The starting design was an 88-residue minibinder that lay against its target, a haloacid dehalogenase, using its second helix, its third helix and the aspartate-rich loop between them.

Target sequence: MVRAIIFDLDDTLISEKKYIESGYQHISKLLSSRFNKDEHELYQLLIRLFNESSRNVFNRLLDKLEIIYTKDTIMELVEEYRSHLPAIELFDDVLPCLEFLKKKGIKLGIITDGYANAQRQKLDAVGAYNYFDKIIVTDELGREYWKPHPRAFEMIKETLNVEFEEIIYVGDNPKKDFYISSIYPIKTIRVSRENGVYNLTDYYENIKEDINIRSLNEMIEVLNI

Starting design: SMTLAEVRAEVAETEAELAEVLGEMEALTGSPGAYIENMQELAYFLALDPDDDDFDDDPLVRRYKAVKIKLESLRKRREELEAAEAAQ

Predicted complex (target, then binder):
């Protein structure tokens, strides 16, 4: 019997696209002031560069602007991006789903990868602490403990006082989120968000989710609870 | 479920896989630690998209992480079975 449902954060509860847009608006404002450039044009250029490739976006931006920079310049922009106060919201289906699950007495958690300062800013921005019984940001455990490492799931079991067979993990990323079912008897659900990361079949060690859904509204139906 | 003998064999096999991955890293950088540090540094400066994790997408890092997690799990299982046998 299901006693706990644990969620990934990015592209499961919040839009990563919206987070990136929020971060680029912040960086555009900073760089507009610093280099006396038009803020909207900087933002549009950041979005364009990101859509071409997610790699070295700040380097490629400064190259296009013909601005001389150092490694420290890039480090500063990355840190500024990761520490910004994001203008983001939960997906529309999240709160109704969480309310239903709480009424059923199901315990709620988050296990999320990503650099700790960025993930904590996201959690704060959406008021996650109001809704979840336990939140684990794996980076706070150390880089080696990011998914698919099982440590965060072991901590969830301990903290929520449940068995692994009573846990469902809900995520979106086949590279990270579903391998846990090969280590522990944790049921896994993939939520395929429309603008989320990829229709990829690059499953970590070929371990697939048990169930695929397109919204959290579907989760209530497939769990038959 | 695996017997103690089967777990022991799988531990040895997984340890051999780990040695192979570490050897490949050493061949590339002279040190597995240097290889891992280089990949972590690259990921730190590239990561504006948390789903595009260059550290975990590297083939050797993926193999290394997979083998390490598997080995840790197998060693825990071995210890449990050894304790159970000793209690008989």
């Amino acid at each position: 019997m299901v006693r706990a449902i644990i969620f990934d954060l990015d592209d499961t509860l919040i839009s990563e696209k919206k987070y990136i847009e929020s971060g680029y608006q912040h960086i555009s404002k900073l760089l507009s002031s610093r280099f006396n450039k038009d803020e909207h044009e900087l933002y549009q250029l950041l979005i364009r560069l990101f859509n071409e490739s997610s790699r070295n976006v700040f380097n490629r931006l400064l190259d296009k602007l013909e601005i001389i920079y150092t490694k420290d310049t890039i480090m500063e922009l990355v840190e500024e991006y990761r520490s910004h106060l994001p203008a983001i919201e939960l997906f529309d289906d999240v709160l109704p789903c969480l309310e239903f699950l709480k009424k059923k007495g199901i315990k709620l958690g988050i296990i999320t990868d990503g650099y700790a300062n960025a993930q904590r800013q996201k959690l704060d921005a959406v008021g996650a602490y109001n809704y979840f019984d336990k939140i684990i940001v794996t980076d706070e455990l150390g880089r080696e403990y990011w998914k698919p490492h099982p440590r965060a799931f072991e901590m969830i079991k301990e903290t929520l006082n449940v068995e692994f067979e009573e846990i469902i993990y809900v995520g979106d990323n086949p590279k990270k989120d579903f391998y846990i079912s090969s280590i522990y008897p944790i049921k896994t659900i993939r939520v395929s968000r429309e603008n989320g990361v990829y229709n990829l079949t690059d499953y970590y060690e070929n371990i697939k989710e048990d169930i695929n859904i397109r919204s959290l509204n579907e989760m209530i139906e497939v769990l038959n609870i | 479920s695996m017997t103690l003998a089967e777990v022991r064999a799988e531990v040895a096999e997984t340890e051999a896989e780990l040695a192979e991955v570490l050897g490949e890293m050493e061949a590339l950088t002279g040190s597995p630690g240097a290889y891992i540090e280089n990949m972590q540094e690259l990921a730190y400066f590239l990561a504006l998209d948390p789903d595009d994790d260059d550290f975990d997408d590297d083939p050797l890092v993926r193999r290394y992480k997979a083998v390490k997690i598997k080995l840790e799990s197998l060693r825990k299982r071995r210890e449990e079975l050894e304790a159970a046998e000793a209690a008989q």

Every structure and binding outcome described here was computed, and none came from an experiment.

The binder's helix 2 rested its aromatic side chains on the target around Met75, Arg82 and Tyr115. In the loop, the binder's Leu48 sat among the target's Tyr24, Val57, Phe58 and Tyr81, while several aspartates paired with target arginines and lysines. Helix 3 ran along the target's surface from Trp146 to Glu154. Each variant was made from the running best, which at first was this design.

The first mutation, F45R, replaced a helix 2 phenylalanine that lay against the target's Lys71 and Met75. The prediction classed it as affinity-reducing. The variant could not be placed reliably, so its contacts were unknown, though a positive charge may have been a poor match for a methionine and a lysine.

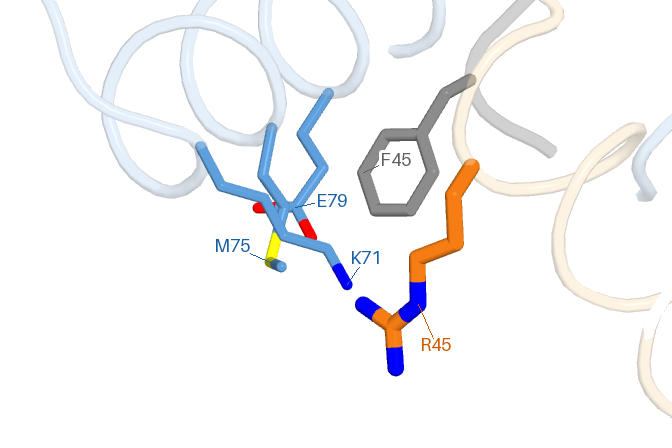
F45R laid onto the earlier pose near the target's Lys71, Met75 and Glu79, with the old side chain gray, the new one orange and target residues blue. Only one of the repeated predictions is pictured each time, with dashes for its possible hydrogen bonds; the description keeps to bonds found in a majority of the models.

A47R changed a loop alanine whose backbone hydrogen-bonded to the target's Arg82. Given this mutation, the binder was expected to bind worse. Again no trustworthy pose emerged. A long, positive side chain could have crowded or repelled that arginine.

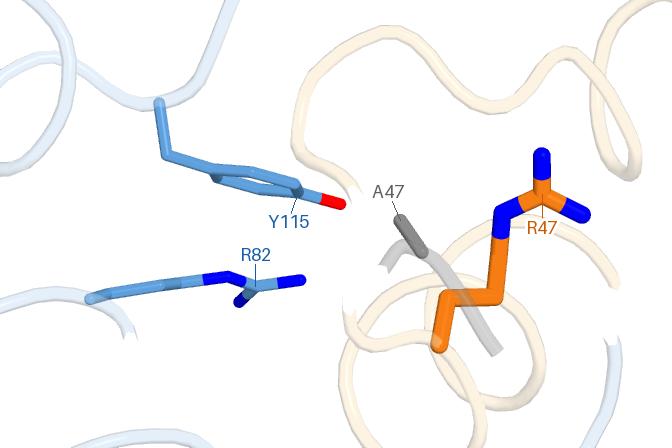
A47R beside the target's Arg82 and Tyr115.

Y44G+K65I altered both interface helices. The binder's Tyr44 had hydrogen-bonded to the target's Glu79 and, through its backbone, to Arg82, while leaning on Arg82 and Tyr115. The binder's Lys65 had bonded to the target backbone at Trp146 and Lys147 and touched Pro148, but lay near the like-charged Arg143. Introducing the pair left predicted binding about intact, and it was not kept. Gly44 only grazed the target and Ile65 made no lasting contact, while the loop traded several polar partners. Relief of repulsion at position 65 may have offset the lost ring, but the two effects were not separated.

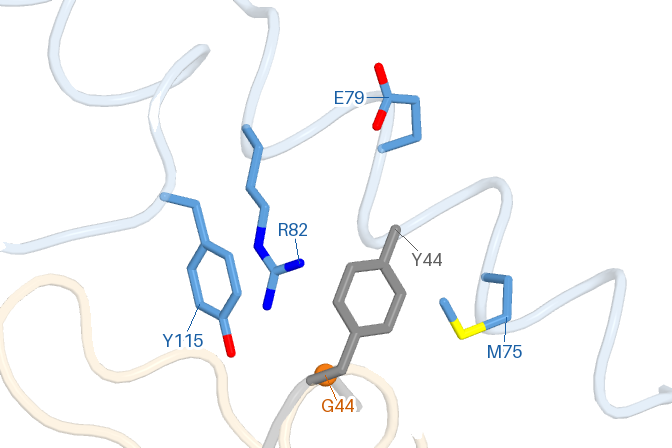
Y44G with the target's Met75, Glu79, Arg82 and Tyr115.

S73V replaced a helix 3 serine that just reached the target's Ile183. Predicted binding rose, and this variant became the running best. Val73 settled against that isoleucine, and the binder's Glu72 gained a salt bridge to the target's Arg151. A branched, nonpolar side chain probably covered this hydrophobic spot better than a small hydroxyl could.

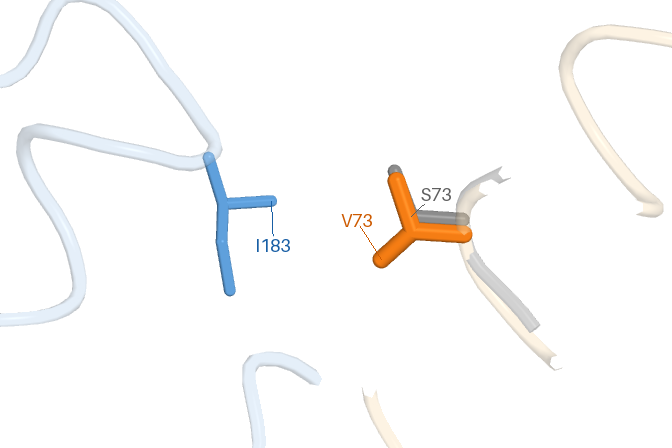
S73V next to the target's Ile183.

D51Y removed a loop aspartate that sat near the target's like-charged Asp11 and Asp172. After the mutation, the modelled binder held on more loosely than the running best. Tyr51 lay against the target's Phe50 and Val197, but the binder's Leu48 lost contact with the target's Phe58. Fitting in the ring may have disturbed the loop enough to outweigh any relief of repulsion.

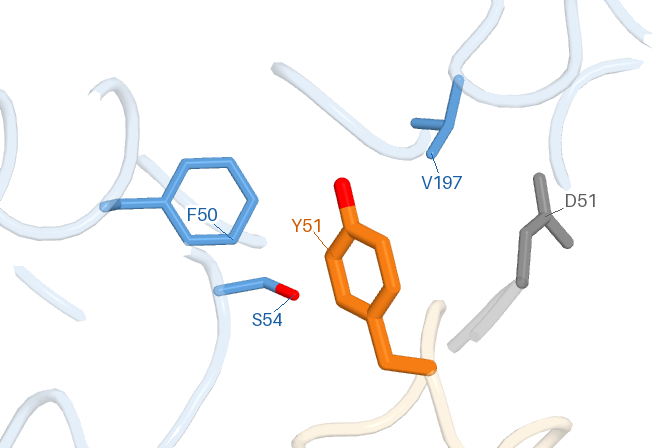
D51Y, with the old binder laid onto the new pose, near the target's Phe50, Ser54 and Val197.

Y44G was then made alone, taking away the ring that rested on the target's Arg82 and Tyr115. With it in place, the binder plausibly bound worse, according to the prediction. Gly44 kept no stable contact, the pose shifted, and helix 2 lost its hold on the target's Lys71 and Met75. The ring probably helped seat this helix, and flexible glycine may also have loosened it. The earlier neutral result had come with K65I and without S73V, so the cost apparently depended on context.

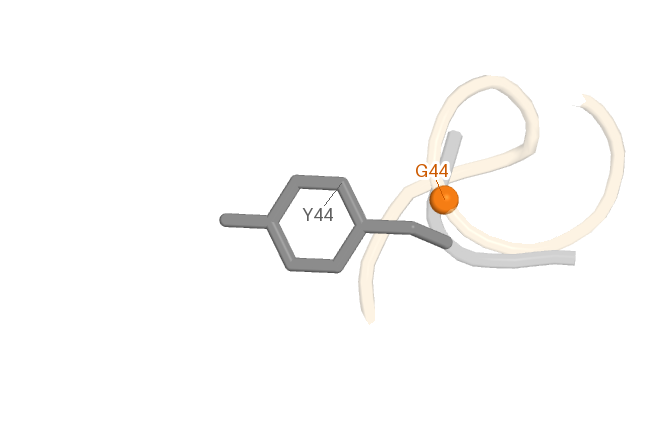
Y44G, with the old binder laid onto the new pose and no target residue near enough to draw.

Y44W exchanged the same tyrosine, with its contacts to the target's Arg82 and Tyr115, for a larger aromatic. Introducing it lowered computed binding. Trp44 kept those contacts and added the target's Met75 and Val78, although the binder's Pro50 came away from the target's Glu16. The contacts did not clearly explain the result.

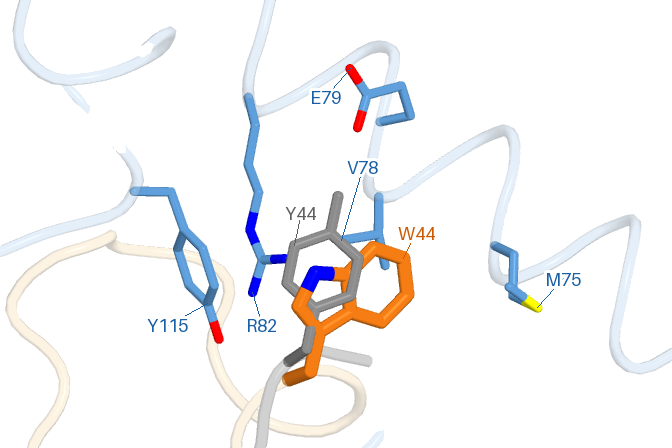
Y44W among the target's Met75, Val78, Glu79, Arg82 and Tyr115.

Y44G+L46K combined removal of that ring with a change at the helix 2 residue Leu46, whose backbone bonded to that of the target's Asn56. Predicted binding dropped. Gly44 again found no steady partner, Lys46 lay against the target's Arg55, and the binder's Glu41 lost its salt bridge to the target's Lys71. Lysine beside arginine seemed unfavorable, but the glycine alone could have accounted for the decline.

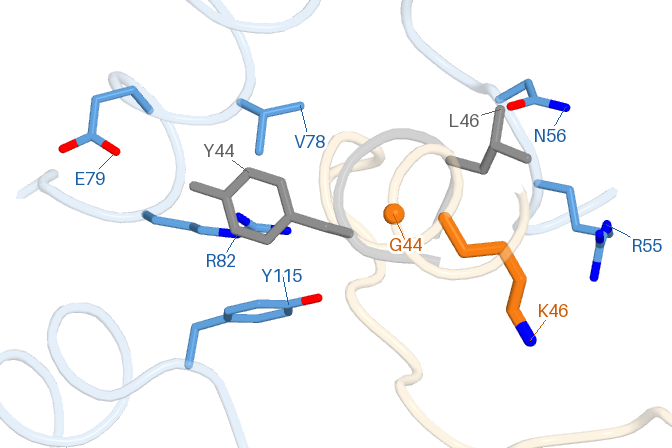
Y44G+L46K with the target's Arg55, Asn56, Val78, Glu79, Arg82 and Tyr115.

F55D replaced a loop phenylalanine that leaned on the target's Arg143. Afterward the binder was predicted to hold the target less tightly than the running best did. Asp55 formed a salt bridge with that arginine, but the binder's Asp54, Asp56 and Asp57 lost their bridges to the target. In a loop already so acidic, another carboxylate probably competed with and displaced its neighbors.

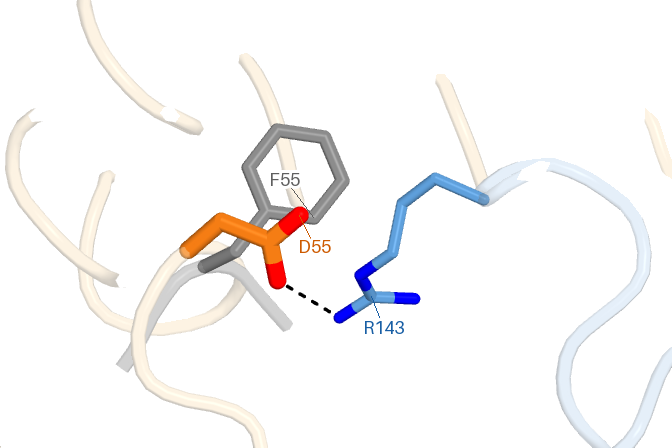
F55D beside the target's Arg143.

F45V shortened the side chain that rested on the target's Met75. With valine in place, modelled binding was much the same, and the running best stood. Val45 only brushed the target's Ile74, Met75 and Val78, while the binder's Tyr44 took up contact with the methionine. A smaller hydrophobic residue seemed tolerable here, perhaps because its neighbor filled in.

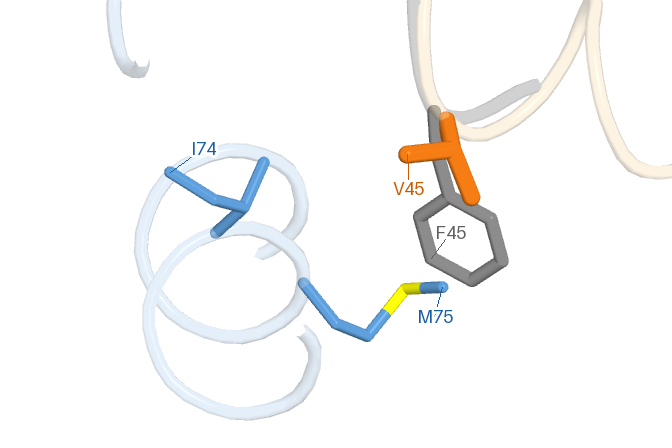
F45V near the target's Ile74 and Met75.

L46E put a negative charge on the residue whose backbone bonded to the target's Asn56. The prediction classed it as affinity-enhancing, and it joined S73V in the running best. Glu46 lay against that asparagine. The target's nearby Arg55 may have favored an acidic side chain, though no salt bridge appeared to support this.

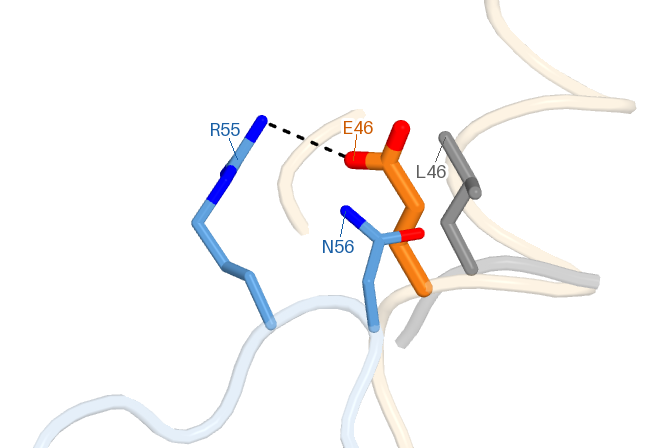
L46E beside the target's Arg55 and Asn56.

F45N+F55V replaced two phenylalanines, the first then touching the target's Lys71, Ile74 and Met75, the second its Arg143. Given both mutations, the binder was expected to bind far worse. Each new side chain made only glancing contact, and the binder's Lys65 lost its hydrogen bonds to the target backbone. Losing nonpolar contact at both sites was a likely cause, but neither mutation was tested alone.

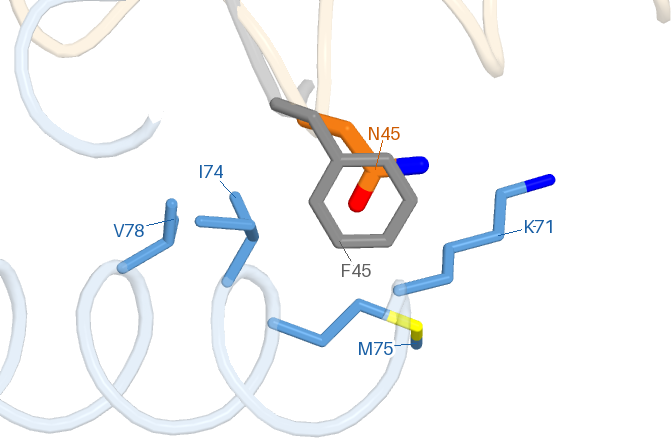
F45N with the target's Lys71, Ile74, Met75 and Val78.

I69S changed a helix 3 isoleucine seated on the target's Pro148 and His149. Introducing it lowered predicted binding sharply. Ser69 kept only the histidine contact, and helix 3 also lost a salt bridge to the target's Asp202 and a hydrogen bond to its Trp146. The isoleucine's nonpolar bulk probably held the helix where those polar contacts could form.

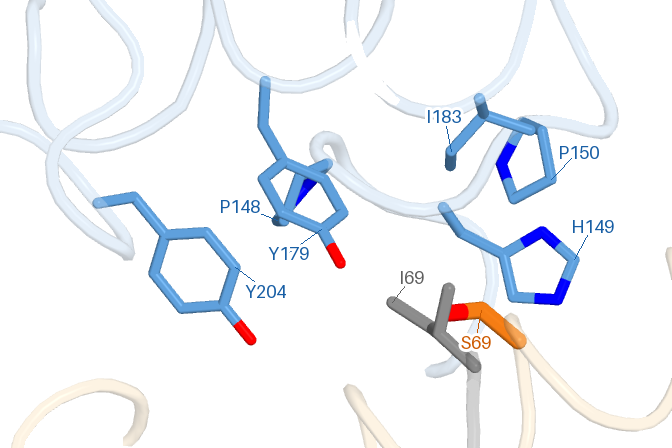
I69S among the target's Pro148, His149, Pro150, Tyr179, Ile183 and Tyr204.

Y44G+E46V removed the tyrosine that engaged the target's Val78, Glu79, Arg82 and Tyr115, along with the glutamate against its Asn56. Computed binding dropped steeply. Neither replacement stayed in touch with the target, and the binder's Glu41, Phe45 and Phe55 also lost contacts. The fall was larger than for Y44G alone, which suggested an added cost from giving up Glu46, although the two variants had different parents.

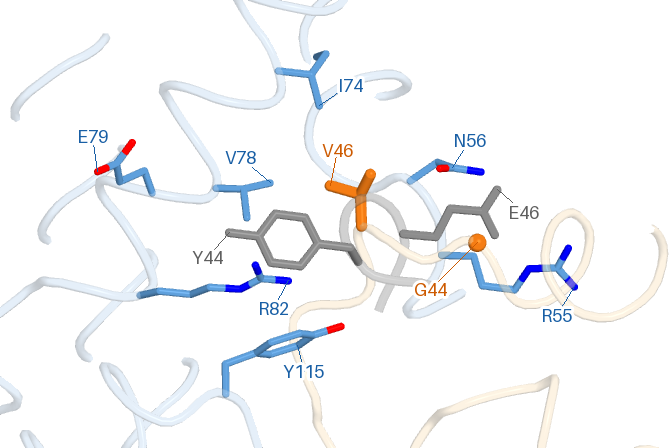
Y44G+E46V with the target's Arg55, Asn56, Ile74, Val78, Glu79, Arg82 and Tyr115.

A43G trimmed a helix 2 alanine that scarcely met the target's Arg82 and Tyr115. After this mutation, the predicted hold was looser than that of the running best. Gly43 made the same faint contacts, and elsewhere the binder both gained and lost some, so the interface offered no clear explanation. Glycine's low helix propensity was a possible cause.

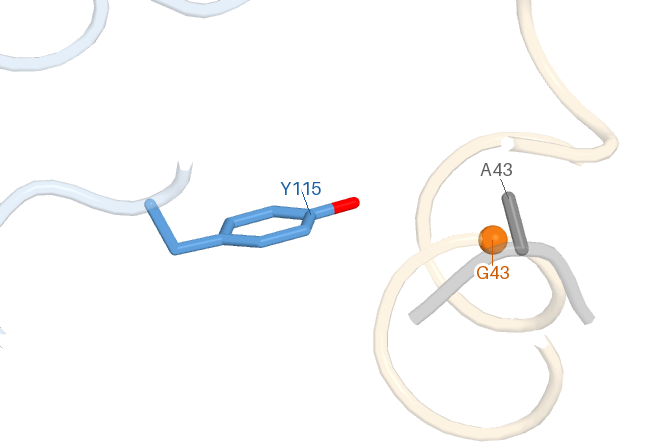
A43G near the target's Tyr115.

A66K+E72D altered helix 3, where the backbone of Ala66 bonded to the target's Tyr204, and Glu72 hydrogen-bonded to the target's His149 and paired with its Arg151. With both in place, the modelled binder plausibly bound better, and the pair was carried forward. Lys66 formed a salt bridge with the target's Glu205, while Asp72 kept the histidine bond but not the arginine pairing. The new charge pair may have helped, but other contacts changed too, and neither mutation could be credited alone.

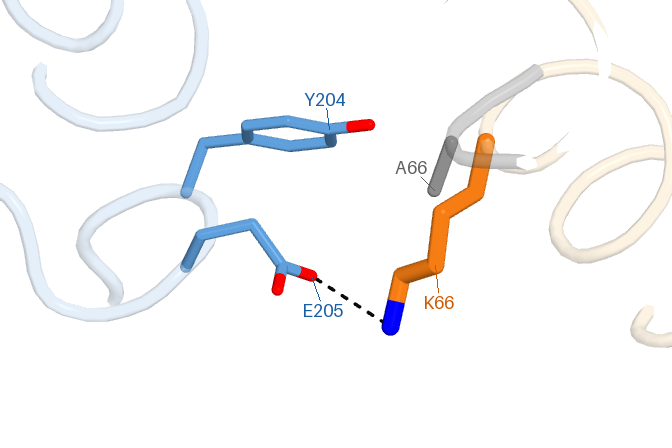
A66K beside the target's Tyr204 and Glu205.

Y44I put a branched aliphatic residue in place of the tyrosine spanning the target's Val78, Glu79, Arg82 and Tyr115. It was predicted to be affinity-reducing. Ile44 rested only on the target's Met75, the pose moved, and the binder's Ala47 lost its backbone bond to the target's Arg82. Hydrophobicity alone apparently could not replace tyrosine's shape and hydroxyl.

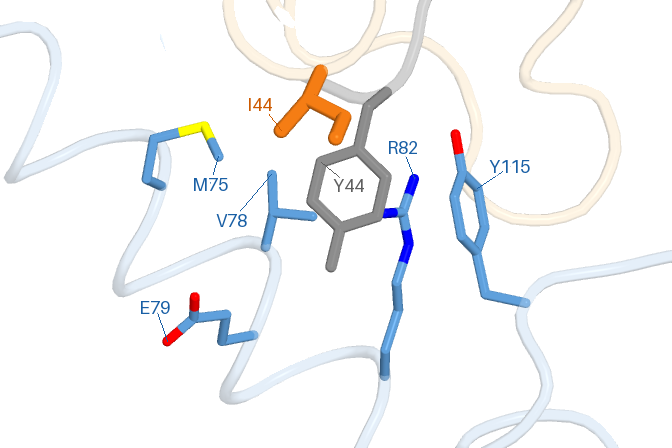
Y44I among the target's Met75, Val78, Glu79, Arg82 and Tyr115.

The best design overall carried L46E+A66K+E72D+S73V. It was predicted to bind far better than the start, and its interface was modelled with confidence.

Final design: SMTLAEVRAEVAETEAELAEVLGEMEALTGSPGAYIENMQELAYFEALDPDDDDFDDDPLVRRYKKVKIKLDVLRKRREELEAAEAAQ

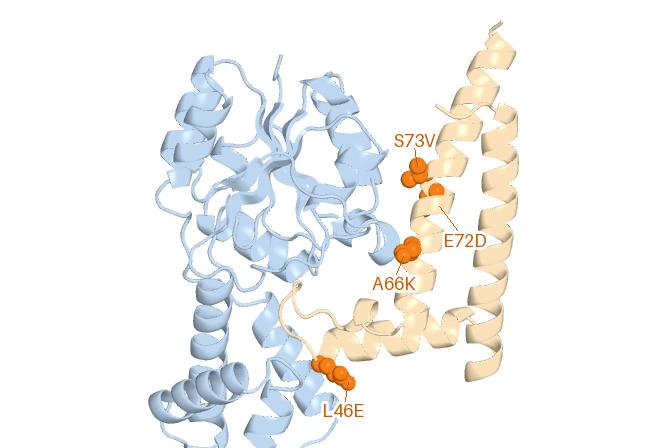
The whole final complex, with the target pale blue, the binder pale orange and the side chains that differ from the start as orange spheres.

On the binder's helix 2, the predictions favored tyrosine at 44, against the target's Glu79, Arg82 and Tyr115, over tryptophan, isoleucine or glycine. They also favored a hydrophobic residue at 45, either phenylalanine or valine, and glutamate at 46, near the target's Arg55 and Asn56. In the binder's loop they favored keeping the small Ala47, the acidic Asp51 and the aromatic Phe55, while Leu48, never varied, sat among nonpolar target residues. On helix 3 they favored branched hydrophobic residues at 69 and 73, covering the target's Pro148, His149 and Ile183, with Lys66 and Asp72 taken as a pair. The changes to avoid, by these predictions, were glycine at 43 or 44, arginine at 45 or 47, a small polar residue at 69, a bulky ring at 51, another acid at 55, and the loss of both interface phenylalanines together.